Nanobody recognition of an Rrf2 family protein

Target, an Rrf2 family protein from Burkholderiales (possibly a single domain): MRLTDFTDYAFRVILYLSVHDDGLSTIQQISDAYQVSKNHLMKIVQLLGERGWVDTVRGRNGGLRLAPHARTLTVGTDCARH

Starting nanobody, numbered sequentially rather than by an antibody scheme: QVQLQESGGGLVQAGGSLRLSCAAAGRTSSLILMGWFRQAPGKEREFVGTMLLELGLTYYADSVKGRFIISRDNAKNTVYLQMNSLKPEDTAVYYCAAARRISIRAEDYDYWGQGTQVTVSS

The two are predicted to dock like this:
């Protein structure tokens, strides 16, 4: 995966999680939405987790969500923008 | 409290390249994104691409992906748009914009430059 593709999909992961912020999202769900391999997404999630942007919750009902400070940067004024 | 100033616009032939710059001044520590929008005559302002400043992550509209590259200098107060393989359809006024939150929607960008004209001739 090219560096420009990696950074593009990392940004998309943040956007995806920002609009699905009422629960956890799985790697599979994001892989299906963007048609990006799970292996590439795992590397992206690792970077975002190391930088404090994404939390990973392990287990059968686990998944991904934006970390608390990242959530404040993605929640604008507006549930009304849709 | 943040001022943005674009430079680098001009006239170029199709297939050519241009590099736009956007210098940010003022209270820049609150900025989360710096990016670019464009507006062609008779059209609405269109997202081009943006950078998440904390992580250096970039995101582009499909129409420019692979041709345009956003970068910044080490001071992190200037963002660049390298426009390669330009097409007549890229003709527009290009605006630098900055936001205090993550979005690709123009209405969520808080600060705007005055725009710089890019014209791509066939």
């Amino acid at each position: 995966m090219r560096l420009t593709d990696f950074t593009d999909y990392a940004f998309r992961v943040i956007l995806y999680l920002s609009v699905h912020d009422d629960g956890l999202s799985t790697i599979q769900q994001i892989s299906d939405a963007y048609q990006v391999s799970k292996n590439h997404l795992m590397k992206i999630v690792q970077l975002l987790g190391e930088r404090g942007w994404v939390d990973t919750v392990r287990g059968r009902n686990g998944g991904l969500r934006l970390a608390p400070h990242a959530r404040t940067l993605t929640v604008g004024t507006d549930c009304a923008r849709h | 409290q943040v001022q943005l100033q674009e430079s680098g616009g001009g006239l170029v032939q199709a297939g050519g390249s241009l590099r736009l710059s956007c210098a940010a001044a003022g209270r820049t520590s609150s900025l989360i994104l710096m990016g670019w929008f464009r507006q062609a005559p008779g059209k609405e302002r269109e997202f081009v691409g943006t950078m998440l400043l904390e992580l250096g992550l970039t995101y582009y509209a499909d129409s420019v992906k692979g041709r345009f590259i956003i970068s910044r200098d080490n001071a992190k107060n200037t963002v660049y748009l390298q426009m390669n393989s330009l097409k007549p359809e890229d003709t527009a006024v290009y605006y630098c914009a900055a936001a205090r939150r993550i979005s690709i929607r123009a209405e969520d960008y808080d600060y705007w430059g005055q725009g710089t004209q890019v014209t791509v001739s066939s």

The site combined a helical stretch of the target, including T7, D8, A10, F11, R12, I14 and L15, with R51, W53 and the region from H69 to V75. In the starting nanobody, CDR2 lay across target F11 and W53, CDR1 touched F11 and L73, and CDR3 made a backbone hydrogen bond to L73. Binder K65, in the framework, formed a salt bridge with target D8, and binder D108 formed one with target R81.

All structures and binding outcomes here were computed, and none was measured. Each trial was made on, and compared with, the best design so far, called the incumbent.

1. R101V and I102V were made together in CDR3. R101 had only grazed target L73 and G76, while I102 had rested against F11, I14, W53, L73 and T74. Predicted affinity rose, and the variant became the incumbent. V101 settled against target L73, T74 and V75. V102 kept F11, W53, T74 and the backbone hydrogen bond to L73. A compact nonpolar side chain plausibly suited the surface around L73 better than a long, charged arginine, but neither edit could be credited alone.

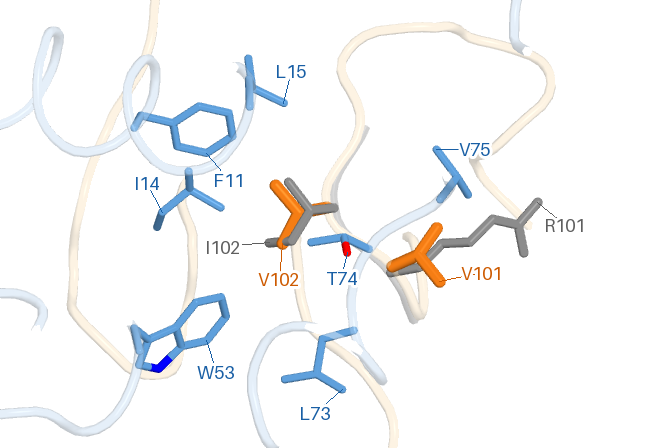
R101V and I102V near target F11, W53, L73, T74 and V75, with old side chains gray, new ones orange and target residues blue. Each close-up shows one of several predicted models, with close polar atoms joined by dashes; the discussion ignores those that don't recur across predictions.

2. T50V and L57Y were combined in CDR2. T50 had touched target F11, and L57 had lain against T7, A10 and F11. Predicted binding was greatly reduced, and both edits were dropped. The variant could not be placed reliably on the target. Tyrosine may have been too large for the leucine's space, although the loss of the threonine hydroxyl could also have mattered.

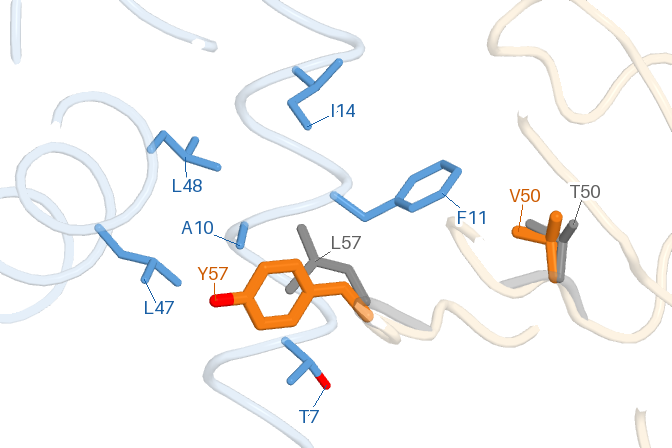
T50V and L57Y, overlaid on the earlier design's pose, near target T7, A10 and F11.

3. E54W and L57F put aromatic rings at two CDR2 positions. E54 had lain against target W53 and hydrogen-bonded to W53 and H69, while L57 had touched T7, A10 and F11. Predicted affinity fell sharply, so the incumbent stayed. No dependable binding geometry emerged. The loss of the carboxylate, crowding by either ring, or both could have been responsible.

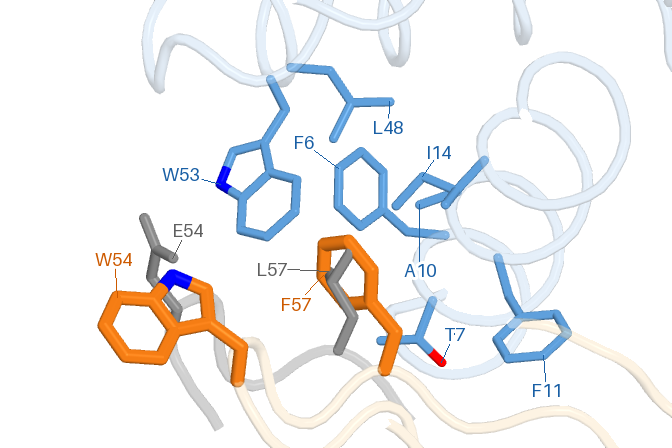
E54W and L57F near target T7, A10, F11 and W53.

4. Y59M replaced a CDR2 tyrosine that had contacted target D8, F11 and R12. Predicted binding was improved, and the edit was carried forward. M59 kept F11 and R12, left D8 and reached L15. The flexible, nonpolar methionine probably followed this face of the helix more easily than a rigid ring.

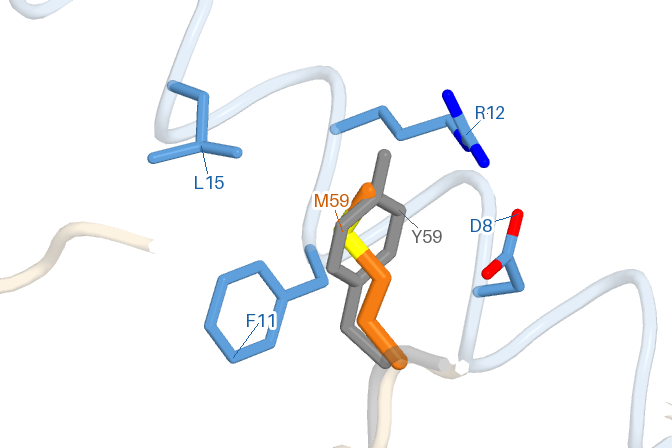
Y59M beside target D8, F11, R12 and L15.

5. L57K introduced a positive charge in place of the leucine lying against target T7, A10 and F11. The result was a large fall in predicted affinity, and leucine was retained. The model gave no trustworthy arrangement of the complex. A charged group is costly to strip of water, and this largely nonpolar patch probably offered little in return.

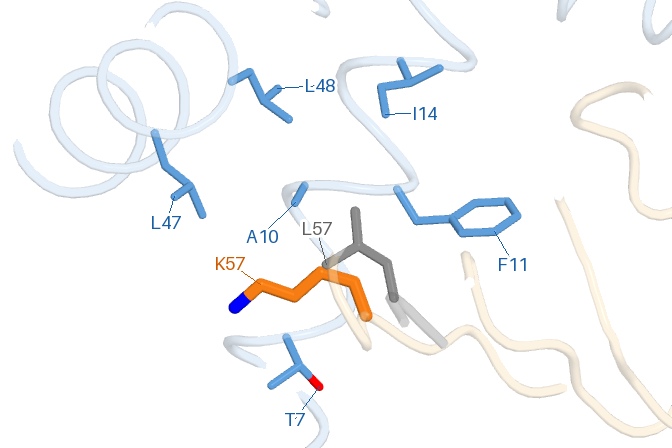
L57K near target T7, A10, F11 and I14.

6. L57Q placed a neutral amide at the same position, where leucine had met target T7, A10 and F11. Predicted binding was much reduced, and the edit was discarded. The binding geometry was again uncertain. Since glutamine is uncharged, charge alone could not account for the sensitivity of this position, which appeared to need leucine's nonpolar shape.

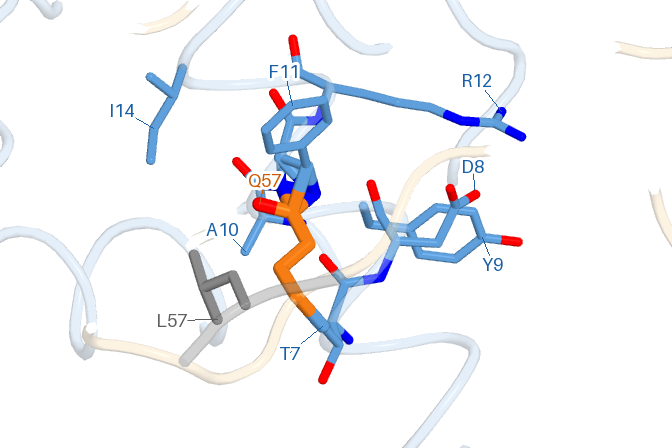
L57Q near target T7, D8, A10 and F11.

7. S103T added a methyl group to a CDR3 serine that had only brushed target L15. Predicted binding was essentially unchanged, and the incumbent was kept. T103 touched L15 just as lightly, suggesting that the position lay too far out for one methyl group to matter.

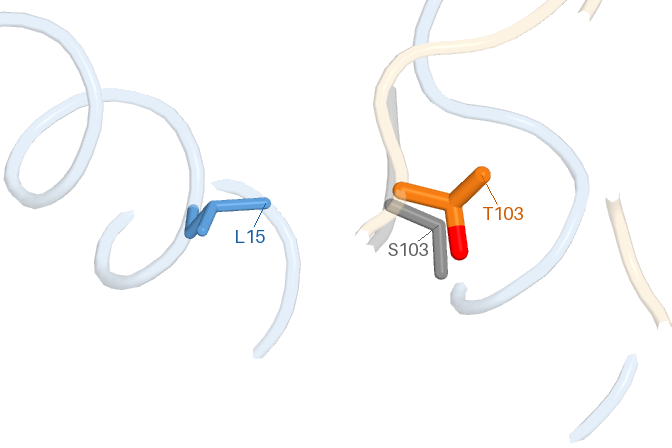
S103T beside target L15.

8. L57N exchanged the leucine against target T7, A10 and F11 for a polar residue of similar outline. Predicted affinity fell steeply, and the edit was set aside. This variant also lacked a reliable placement. Similar branching was evidently insufficient, and the substitutions at position 57 together pointed to a need for both hydrophobicity and a close fit.

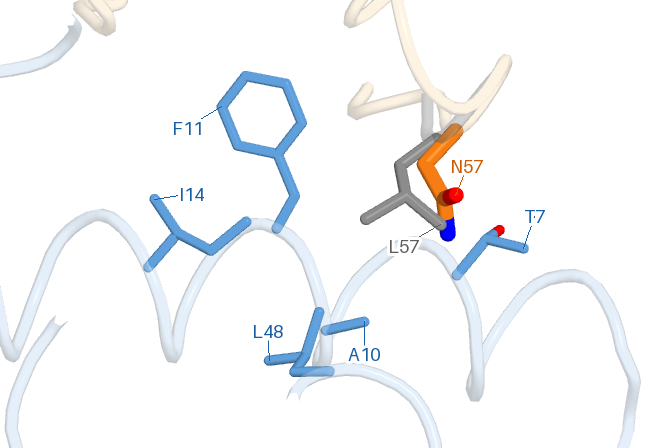
L57N, overlaid on the earlier design's pose, near target T7, A10 and F11.

9. L33F in CDR1 was paired with V101G in CDR3. L33 had rested on target F11, and V101 on L73. Predicted binding was strongly reduced, and neither edit was kept. F33 still met F11, but G101 made only glancing contact with L73 and V75. Binder E54 also lost its hydrogen bond to target H69, and binder V102 lost contact with F11. Glycine may have loosened the loop, or the new ring may have crowded its neighbors; the trial could not separate these effects.

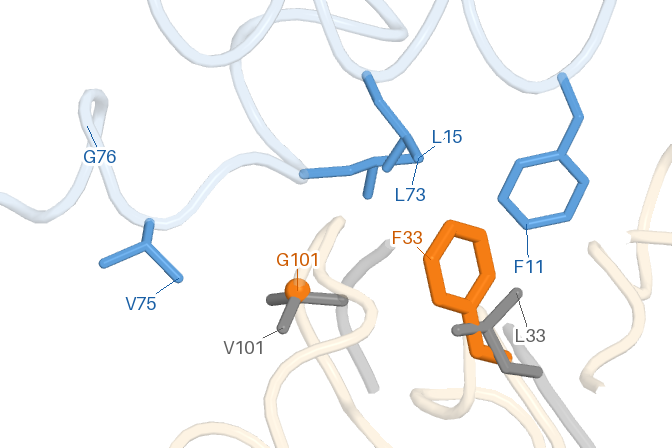
L33F and V101G near target F11, L73 and V75.

10. L33N made the CDR1 residue against target F11 smaller and polar. Predicted affinity rose, and this design took over as the incumbent. N33 scarcely reached F11, while binder V101 gained contact with target V75. Less bulk at position 33 may have let CDR3 seat better, although the contacts explained the gain only in part.

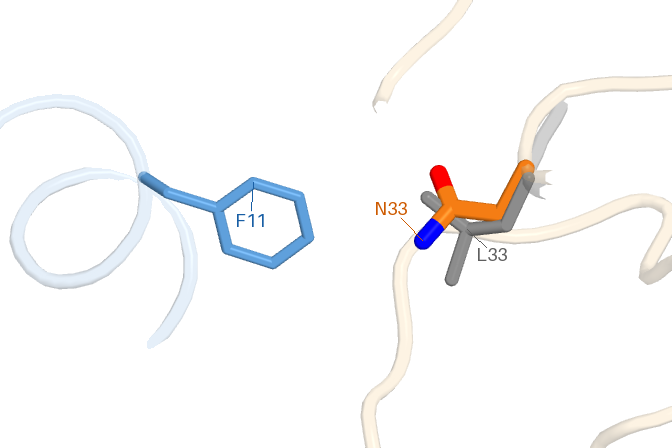
L33N beside target F11.

11. E54A removed the CDR2 carboxylate that had hydrogen-bonded to target W53 and H69, from a side chain that had also lain against both. Predicted binding was reduced by a wide margin, so glutamate stayed. A54 still touched W53 but made neither hydrogen bond. Binder L52, L55 and V101 lost their contacts with target W53, R51 and L73, respectively, while binder L52, V102 and I104 found new ones on I14, L15 and F11. This shift toward the helix suggested that E54 had held the nanobody in register.

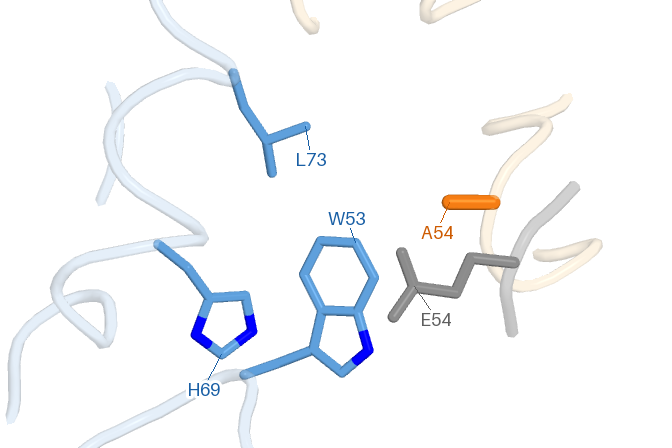
E54A near target W53, H69 and L73.

12. D108R reversed the charge of a CDR3 residue that had no persistent target contact in the incumbent. Predicted affinity stayed about level, and the edit was not adopted. R108 skimmed target V75, G76 and T77, and binder V101 lost contact with V75. Charge seemed to matter little at this edge, so the starting salt bridge to R81 was probably dispensable.

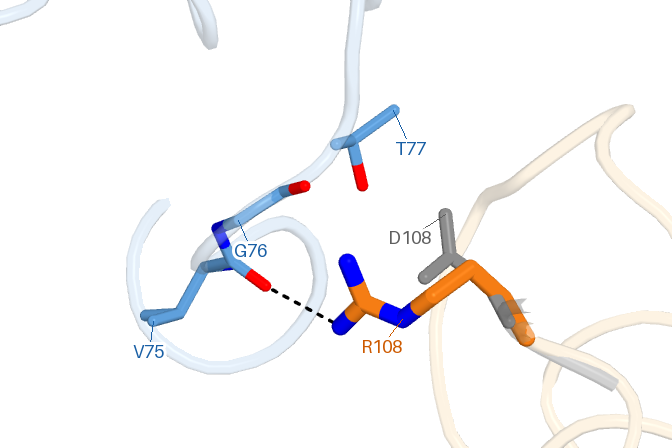
D108R near target V75, G76 and T77.

13. T50S removed a methyl group from the CDR2 threonine touching target F11. There was no clear change in predicted binding, and threonine remained. S50 met F11 only faintly, while binder V101 gained contact with target T74. The methyl group apparently contributed little, or the adjustment in CDR3 offset its loss.

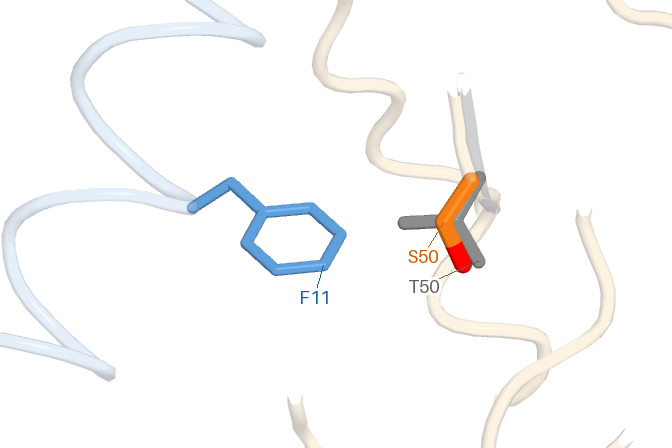
T50S beside target F11.

14. M59W enlarged the CDR2 residue resting against target F11 and R12. Predicted affinity fell, and methionine was kept. W59 retained both contacts and reached L15. Binder T58 also gained a hydrogen bond to target T7, and binder I104 a contact with F11. These additions did not explain the fall, but with tyrosine also behind methionine, the position seemed to prefer a flexible chain to a ring.

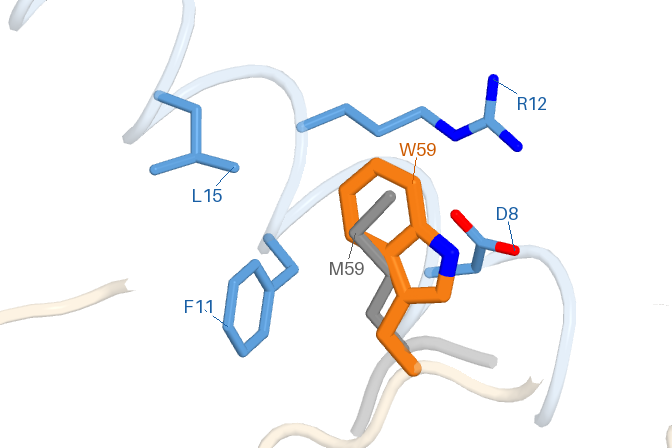
M59W beside target D8, F11, R12 and L15.

15. L52M lengthened a CDR2 side chain that had bridged target F11 and W53. Predicted binding was reduced, leaving the incumbent in place. M52 kept those partners and extended to I14, but binder E54 lost both its hydrogen bond and its close contact with target H69. The longer chain may have nudged CDR2 enough to sacrifice a more valuable interaction.

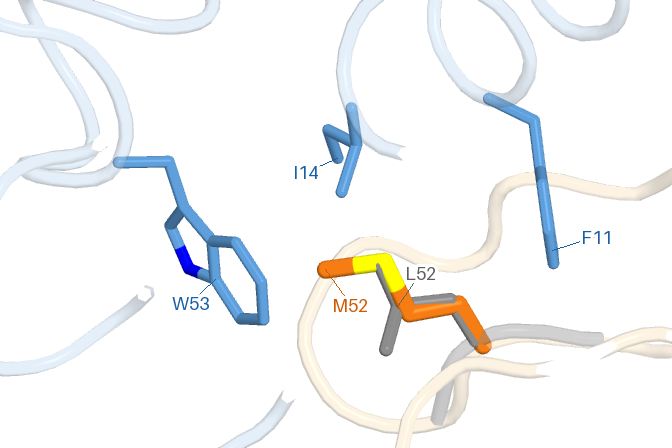
L52M near target F11, I14 and W53.

16. D108H put an imidazole at the CDR3 position where aspartate had made no lasting target contact. Predicted binding was effectively unchanged, and aspartate stayed. H108 lay against target V75, and binder M59 regained contact with L15. As with arginine, touching this rim appeared to bring little benefit.

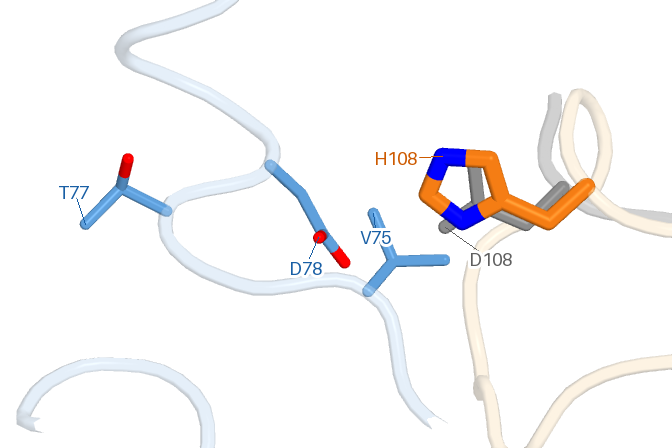
D108H near target V75, T77 and D78.

17. V102L enlarged the CDR3 valine that had contacted target F11, W53 and T74 and hydrogen-bonded through its backbone to L73. Predicted affinity fell, and valine was retained. L102 preserved that bond and reached I14 and L15, but no longer touched W53. Binder V101 lost contact with target L73, while binder M59 gained L15. Leucine probably drew the loop toward the helix, whereas the shorter, β-branched valine fitted between F11 and W53.

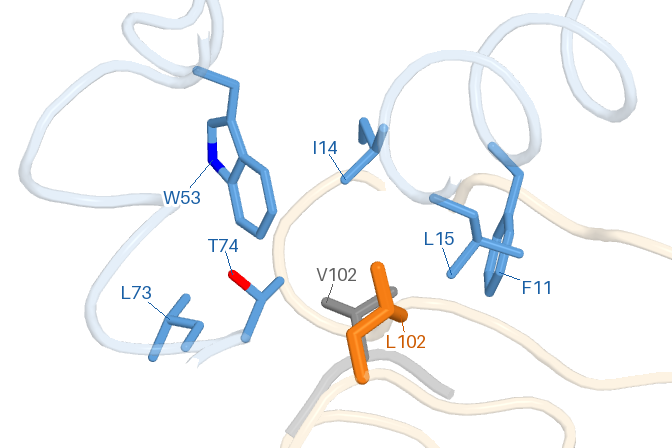
V102L near target F11, I14, L15, W53, L73 and T74.

The best design was the incumbent from trial 10, carrying L33N, Y59M, R101V and I102V. Its predicted binding was greatly improved over the start, and its interface was modelled with confidence.

Final nanobody: QVQLQESGGGLVQAGGSLRLSCAAAGRTSSLINMGWFRQAPGKEREFVGTMLLELGLTMYADSVKGRFIISRDNAKNTVYLQMNSLKPEDTAVYYCAAARVVSIRAEDYDYWGQGTQVTVSS

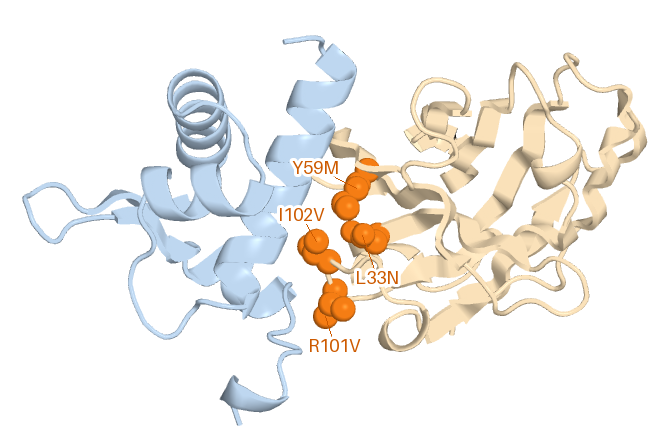
The final complex, with the target pale blue, the binder pale orange and side chains that differ from the start as orange spheres.

Against this target, the predictions favored closely fitted aliphatic side chains around F11 and W53, held in place by a few polar interactions. On the binder, the clearest needs were leucine at 57, against target T7, A10 and F11, and glutamate at 54, hydrogen-bonded to target W53 and H69. Leucine was preferred at 52, flexible methionine at 59, and asparagine over leucine at 33. In CDR3, valines at 101 and 102 covered target L73 to V75 and preserved the backbone hydrogen bond. Binder I32 on target L73, L55 on R51 and W53, and the K65 salt bridges to D5 and D8 completed the interface but were not tested. Positions 103 and 108 tolerated the changes tried, as did position 50 with serine.

The predictions disfavored polar or charged residues at 57, loss of the carboxylate at 54, aromatic rings at 59, methionine at 52 and leucine at 102. Rings at 33, 54 and 57, valine at 50 and glycine at 101 were suspect, though tried only in pairs. Extra contact with target I14 or L15 did not by itself raise predicted affinity, and was a poor trade when it came at the expense of W53, H69 or L73.